The starting design was a 64-residue helical minibinder that laid two helices against a DUF559 domain-containing protein, mainly along the target's N-terminal helix. Every statement about binding here rests on predicted structures, and nothing was measured in an experiment.

Target sequence: MFALHCKLRKLPEPDREYRFHPERRWRFDFAWPTKKVAIEVEGGTWTNGRHSRGNGFENDCEKYNEAAILGWTVLRFTTRQVKRGIAIDTVMRLFKTMEEAQ

Starting design: MLTEVEKDLLNARKIHRELRAAKRRAARRHGPDSPAAQELQDMVDVAQVEVDRWKRLLRAERAQ

Computed backbone of the complex, before any changes:
């Protein structure tokens, strides 16, 4: 779904399942490594209320903190936000801001 | 010479046609209610929304 939105907006094709950390097996769902921009889609954001808060939540905190230390900008979206085009609109705004800051 | 909006509309229409064709093939092979056909239908719907958006932007550009 997100890759389709990239094609429709004529963005460079992102890398999928990108490993960003030298020691941990963490992956980003989508990445542009040359820009250090990554996209995470919560492919199970529908849960039994607050189940996403357990050990998975703590691991995610570690993952995103390490991504920030390594210089990544990580955007997180639900599957619904991807489908509705909110994710791609946000990415387009980010890329525009980065180009203007050069 | 095409404007950027016209180029984007043409790109979205091409992708929409390709997805419709892929959806028809999946529906014939696996059935119209199969997961493959339904996923492709969702993609067709997304591409249609994008085509409609570019049409609106093009009309607004030409009305200036």
């Amino acid at each position: 779904m997100f890759a389709l939105h990239c094609k429709l907006r004529k963005l460079p094709e992102p890398d999928r399942e990108y490993r960003f950390h030298p020691e941990r097996r963490w992956r980003f769902d989508f990445a542009w490594p040359t820009k250090k921009v990554a996209i995470e889609v919560e492919g199970g954001t529908w849960t039994n209320g607050r189940h996403s808060r357990g050990n998975g939540f703590e691991n995610d905190c570690e993952k995103y903190n390490e991504a920030a230390i390594l210089g990544w900008t990580v955007l997180r979206f639900t599957t619904r936000q991807v489908k509705r085009g909110i994710a791609i609109d946000t990415v387009m705004r980010l890329f525009k801001t980065m180009e203007e800051a050069q | 010479m095409l404007t950027e909006v016209e180029k984007d509309l043409l790109n979205a229409r091409k992708i929409h046609r390709e997805l419709r064709a892929a959806k028809r093939r999946a529906a014939r092979r696996h059935g119209p209610d199969s997961p493959a056909a339904q996923e492709l239908q969702d993609m067709v719907d997304v591409a249609q929304v994008e085509v409609d958006r570019w049409k609106r932007l093009l009309r607004a550009e030409r009305a200036q």

On the binder's first helix, I15 rested against target K7 and L8, and L19 against target L4. Binder N11 hydrogen-bonded to the backbone of target K7 and L8, while binder D8 formed a salt bridge with target K10. The second helix placed M43 on target L4 and V46 among target M1, L4 and H5. Charged residues flanked this patch: binder D42 paired with target K83, and binder E50 with target R9, which also had the like-charged binder R53 nearby. Each trial altered the parent sequence, meaning the best design up to that point.

Trial 1 combined K7Y and V46F. Binder K7 had only grazed target K10, whereas V46 sat against target M1, L4 and H5. The pair was predicted to destabilize the complex severely, and no reliable binding arrangement emerged. A phenyl ring may be too large for the space valine occupied, though the tyrosine could also have contributed.

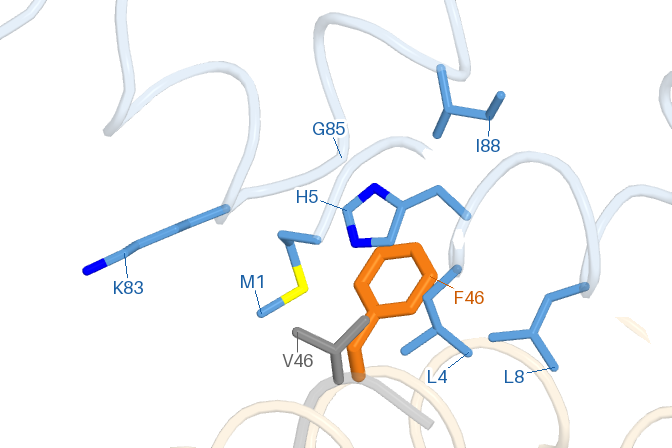
V46F beside target M1, L4, H5 and L8, with the old side chain in gray, the new one in orange and target residues in blue. In every panel, a dashed line is a polar contact in that particular model; some don't hold up in repeat predictions, and the text doesn't count them.

In trial 2, D8E lengthened the acid paired with target K10, and E50W replaced the glutamate that touched target L8 and paired with R9. The prediction was a less stable complex. E8 kept its salt bridge, while W50 lay against target L8 and R9 without the charge pairing. The indole may have been an awkward fit, but the two effects could not be separated.

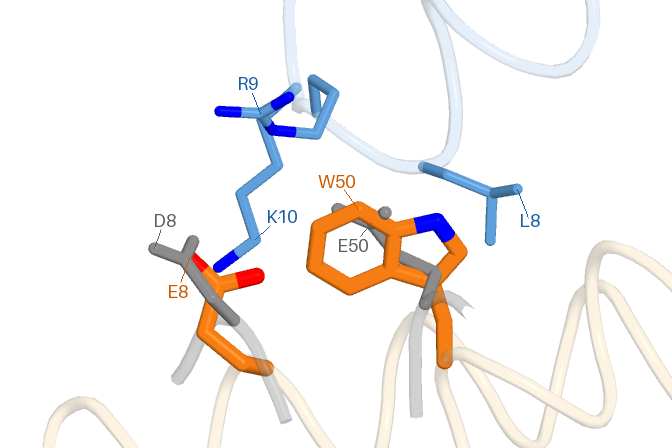
E50W and D8E with target L8, R9 and K10.

Trial 3 shortened two side chains through L19V and E50S, the first in contact with target L4, the second with target L8 and R9. Predicted stability was essentially unchanged, so the parent sequence stayed. V19 hardly reached target L4, S50 retained only target L8, and binder M43 picked up target M1. The salt bridge to R9 thus appeared dispensable, at least alongside a small replacement.

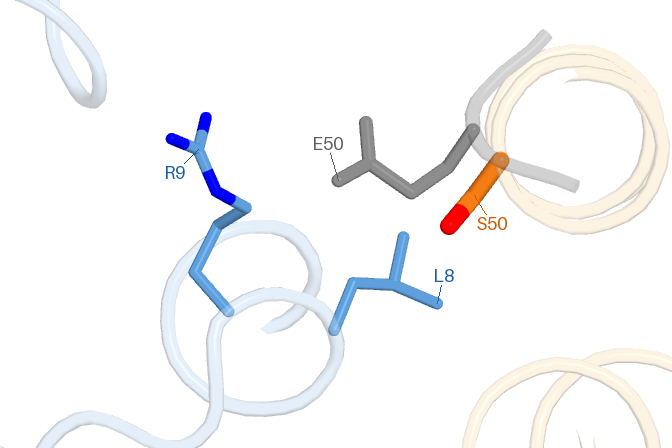
E50S with target L8 and R9.

Trial 4 paired D8N, at the salt bridge to target K10, with Q38H, at a second-helix position lacking any consistent target contact. Together they were predicted to stabilize the complex, and both entered the parent sequence. N8 hydrogen-bonded to target K10, suggesting that a neutral amide could serve this lysine, while H38 remained uninvolved. These contacts did not readily explain the gain.

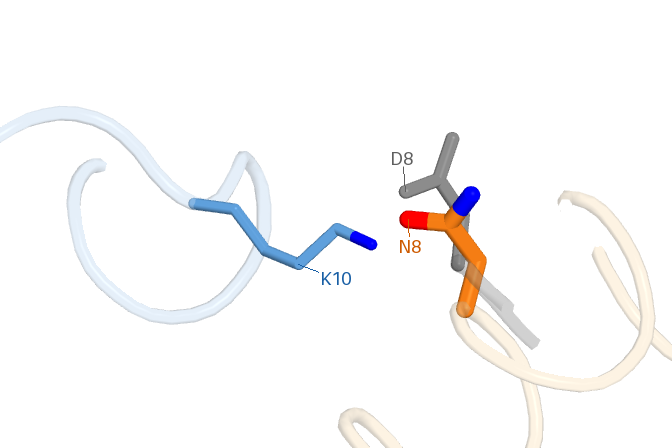
D8N with target K10.

Trial 5 introduced N8A and V46F, where the asparagine had bonded to target K10 and the valine had touched target M1 and L4. A large destabilization was predicted, and the binder could not be placed with confidence. Alanine cannot make the side-chain hydrogen bond, but a second such result with F46 pointed toward crowding at position 46.

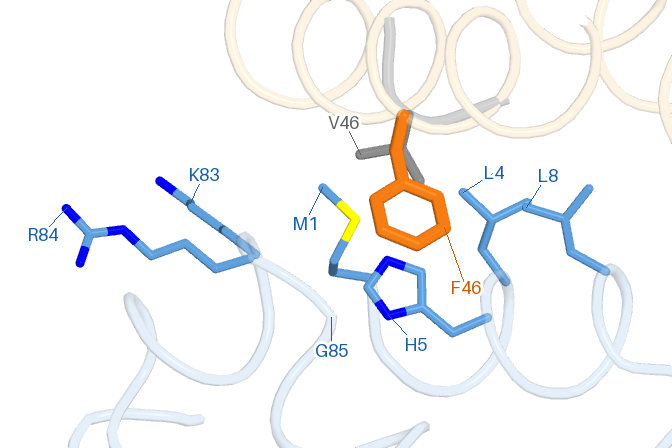
V46F with target M1, L4, H5 and L8 among the surrounding residues.

Two acids became amides in trial 6, E4Q and E50Q. Binder E4 had brushed target K10, and E50 still engaged target L8 and R9. This was predicted to destabilize the complex. Q4 stayed marginal, and Q50 kept target L8 but lost the salt bridge. Since serine had been tolerated, a long side chain at 50 may be worthwhile only when it pairs with R9, although reduced attraction to this basic surface from both substitutions was also plausible.

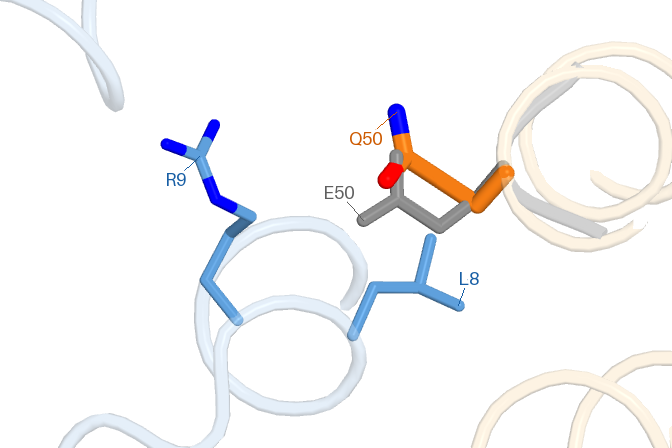
E50Q with target L8 and R9.

Trial 7 changed both binder residues nearest target R9, with E50A removing its salt-bridge partner and R53W its like-charged neighbor. The complex was predicted to become more stable, and both substitutions were carried forward. A50 touched target L8, and W53 lay against target R9 and M92. Binder D42 gained target M1, while N11 and I15 lost their contacts with target K7. Probably the indole exchanged a repulsion for broad contact with arginine and methionine, and alanine left it room, though neither was tested alone.

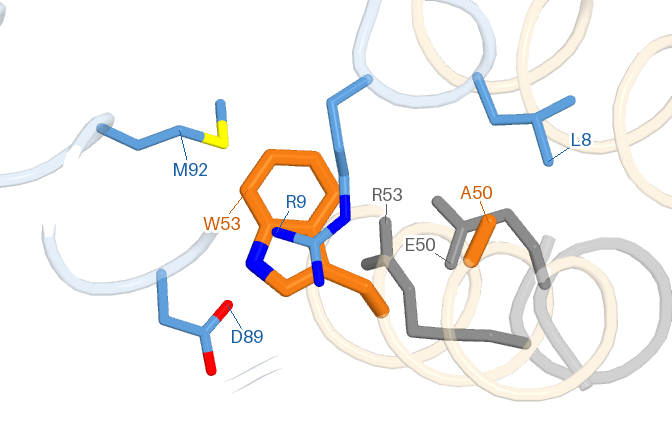
E50A and R53W with target L8, R9, D89 and M92.

Trial 8 made the conservative substitutions L19I and E39D. By now binder L19 only skimmed target L4, and E39 had no regular partner. The predicted stability hardly moved, and neither was kept. I19 and D39 remained as peripheral as the residues they replaced.

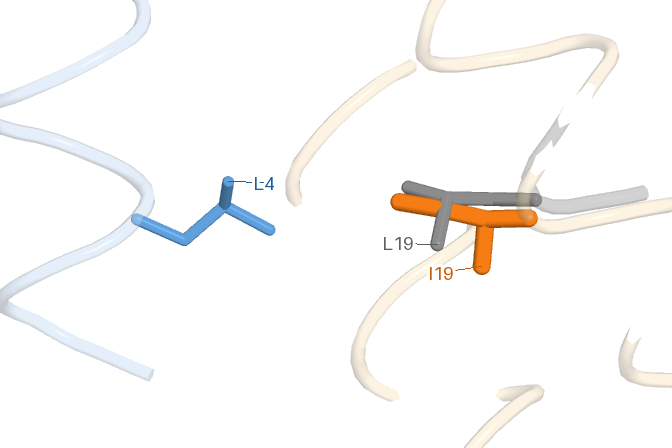
L19I with target L4.

In trial 9, V46Q altered the contact with target M1, L4 and H5, and W53K the contact with target R9 and M92. These were predicted to destabilize the complex greatly. Q46 hydrogen-bonded to target H5 and still touched M1, but lost L4, while K53 put a positive charge back beside target R9. The first helix regained its contacts with target K7, which apparently could not compensate for weakening two nonpolar anchors.

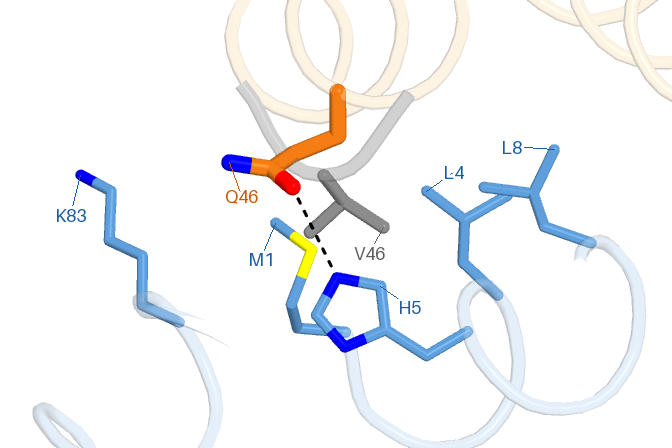
V46Q with target M1, L4, H5, L8 and K83.

Trial 10 tested A12V, at a residue just within reach of target L8, and E39R, at one without a lasting contact. Destabilization was the predicted result. Neither new side chain engaged the target more closely, although binder W54 gained target K10. The contacts left the loss unexplained; valine's poorer helix propensity or added positive charge facing a basic site might have mattered.

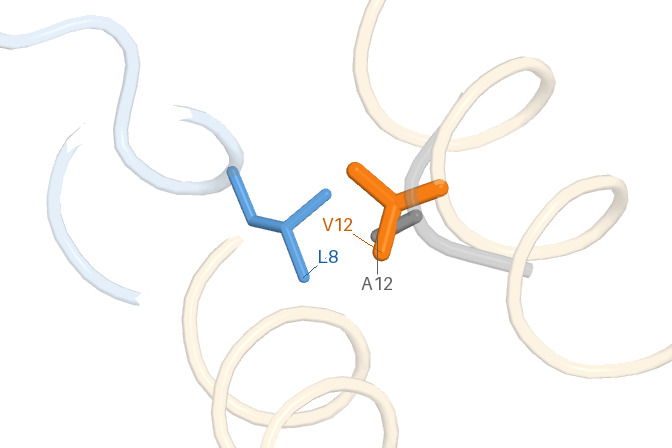
A12V with target L8.

Trial 11 brought together N11Y and W53R. Binder N11 had been only loosely associated with target L8 and K10, while W53 covered target R9 and M92. The modelled complex was sharply destabilized. Y11 lay against target K7 and K10, but R53 found no persistent partner, and the contacts of binder D42 with target M1 and binder V49 with target H5 disappeared. Again, more contact along the first helix seemed a poor exchange for the tryptophan.

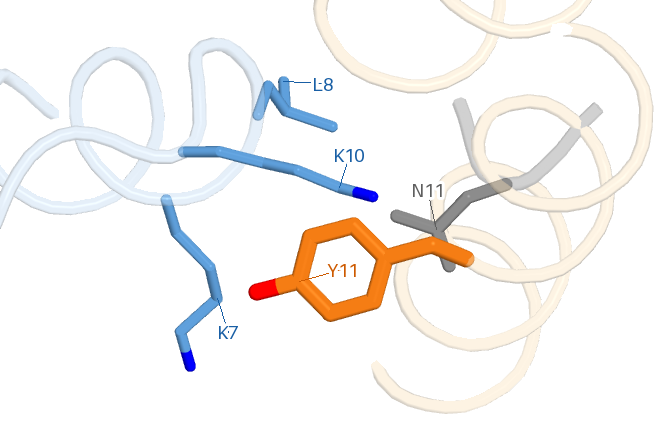
N11Y with target K7, L8 and K10.

For trial 12 the substitutions were A47T and V49R, on the second helix. A47 had lightly touched target L8, and V49 had rested on target H5 and R84. They were predicted to destabilize the complex substantially. T47 made fuller contact with target L8, and R49 hydrogen-bonded to the backbone of target R84, but the H5 contact was gone, as was that of binder D42 with target M1. Larger, more polar residues here may have disturbed the seating of the helix.

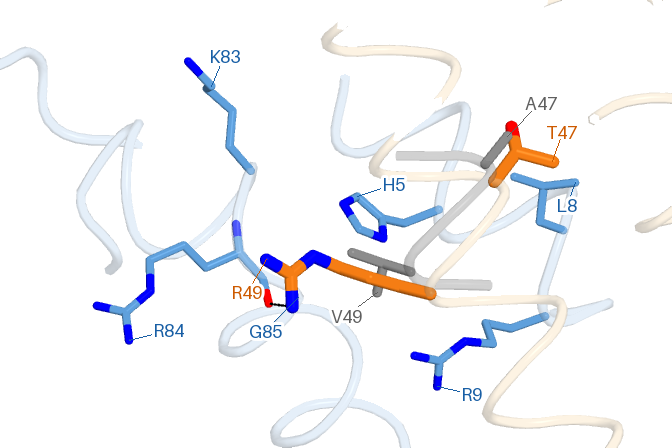
V49R and A47T with target H5, L8, R9 and R84 among the nearby residues.

Trial 13 combined L10R, at a binder position with no sustained target contact, and W53R, at the residue lying on target R9 and M92. The variant was predicted to destabilize the complex. R10 stayed out of the interface, whereas R53 sat near the like-charged target R9 and no longer reached M92. This strengthened the case for tryptophan at 53, although an indirect effect of L10R remained possible.

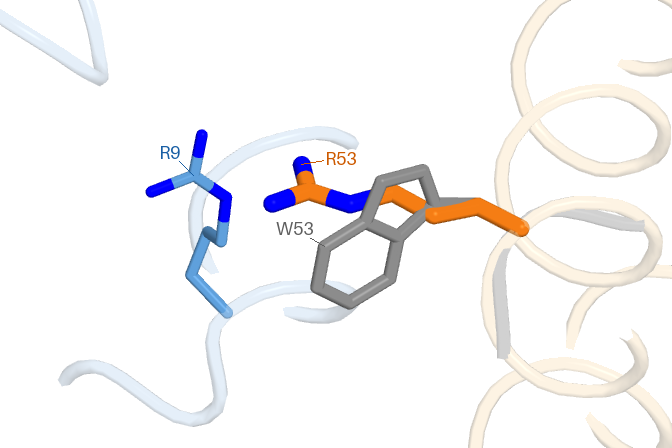
W53R near target R9, with the old binder laid onto the new pose.

Trial 14 enlarged adjacent residues with V46L and A47V, the former nestled against target M1, L4 and H5, the latter at the edge of target L8. Predicted stability fell steeply, leaving no trustworthy pose. Both replacements were hydrophobic, so size or shape was the likelier problem, in keeping with the phenylalanine variants.

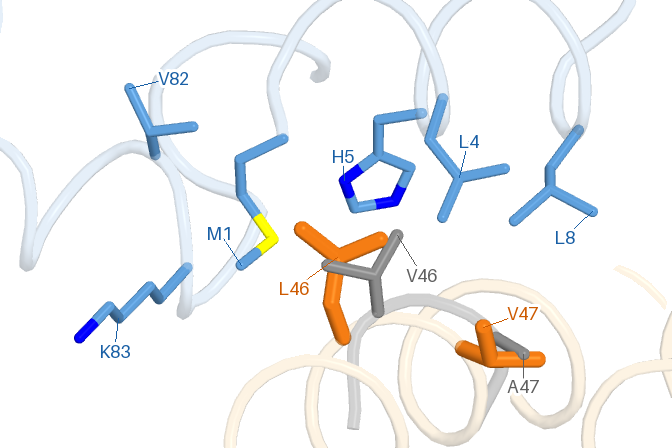
V46L and A47V with target M1, L4, H5 and L8 among their neighbors.

Trial 15 introduced M43L, at a contact with target L4, and L57Q, at a position that did not regularly meet the target. The two were predicted to stabilize the complex and joined the parent sequence. L43 kept the contact with target L4, and Q57 made none of note. Leucine's lower flexibility or a more polar binder surface could have helped, but the contacts did not reveal the cause.

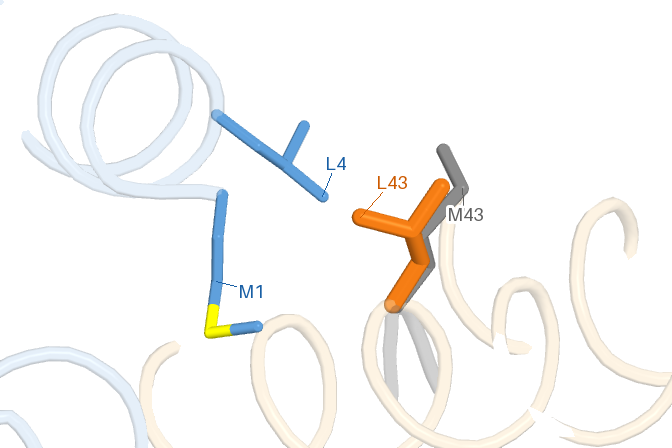
M43L with target M1 and L4.

In trial 16, D42Y replaced the aspartate that touched target M1 and paired with K83, and A50V enlarged the residue on target L8. The prediction was a major destabilization, with no dependable placement of the binder. Loss of the salt bridge, added bulk at either position, or both could have been responsible.

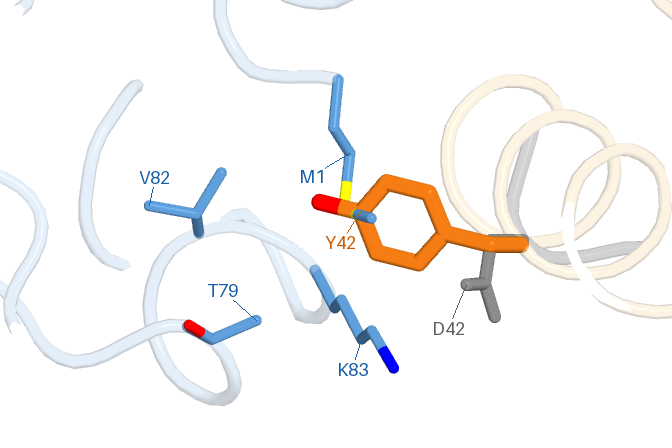
D42Y near target M1, T79, V82 and K83, with the variant laid onto the earlier design's pose.

Trial 17 made K23R and V51I, one on each helix, where neither original residue consistently touched the target. The complex was predicted to be about as stable as before, and the parent sequence was retained. Both new side chains stayed clear of the target, and the loss of the contact between binder V49 and target R84 had no evident cost.

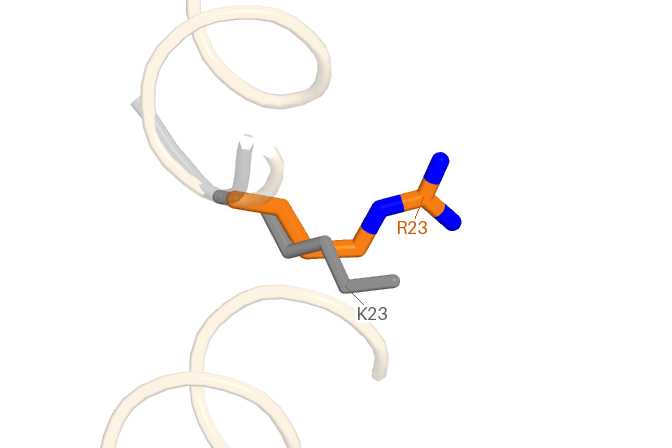
K23R, with no target residue close enough to be drawn.

The best design overall was the one from trial 15, carrying D8N, Q38H, M43L, E50A, R53W and L57Q. Its complex was predicted to be far more stable than the starting one, with a confidently modelled interface.

Final design: MLTEVEKNLLNARKIHRELRAAKRRAARRHGPDSPAAHELQDLVDVAQVAVDWWKRQLRAERAQ

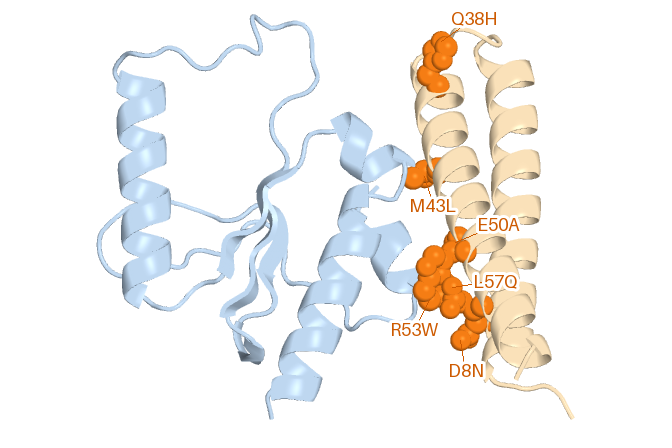
The final complex, with the target in pale blue, the binder in pale orange and the side chains that differ from the start as orange spheres.

For this target, the predictions favored a close-fitting, largely nonpolar face on the binder's second helix: leucine at 43 on target L4, valine at 46 among target M1, L4 and H5, valine at 49 on target H5 and R84, and alanines at 47 and 50 beside target L8. Tryptophan at 53 covered target R9 and M92, while binder W54 touched target R9 and hydrogen-bonded to the backbone of target L8. At the edges, the favored design kept an acid at 42 for target K83, with the first helix supplying asparagine at 8 for target K10 and isoleucine at 15 for target L8. With the caveat that every substitution was tested in a pair, the predictions argued against enlarging 46 or 47, making 46 polar, placing bulk at 42 or beside the tryptophan at 50, and putting positive charge at 49 or 53, close to the target's arginines.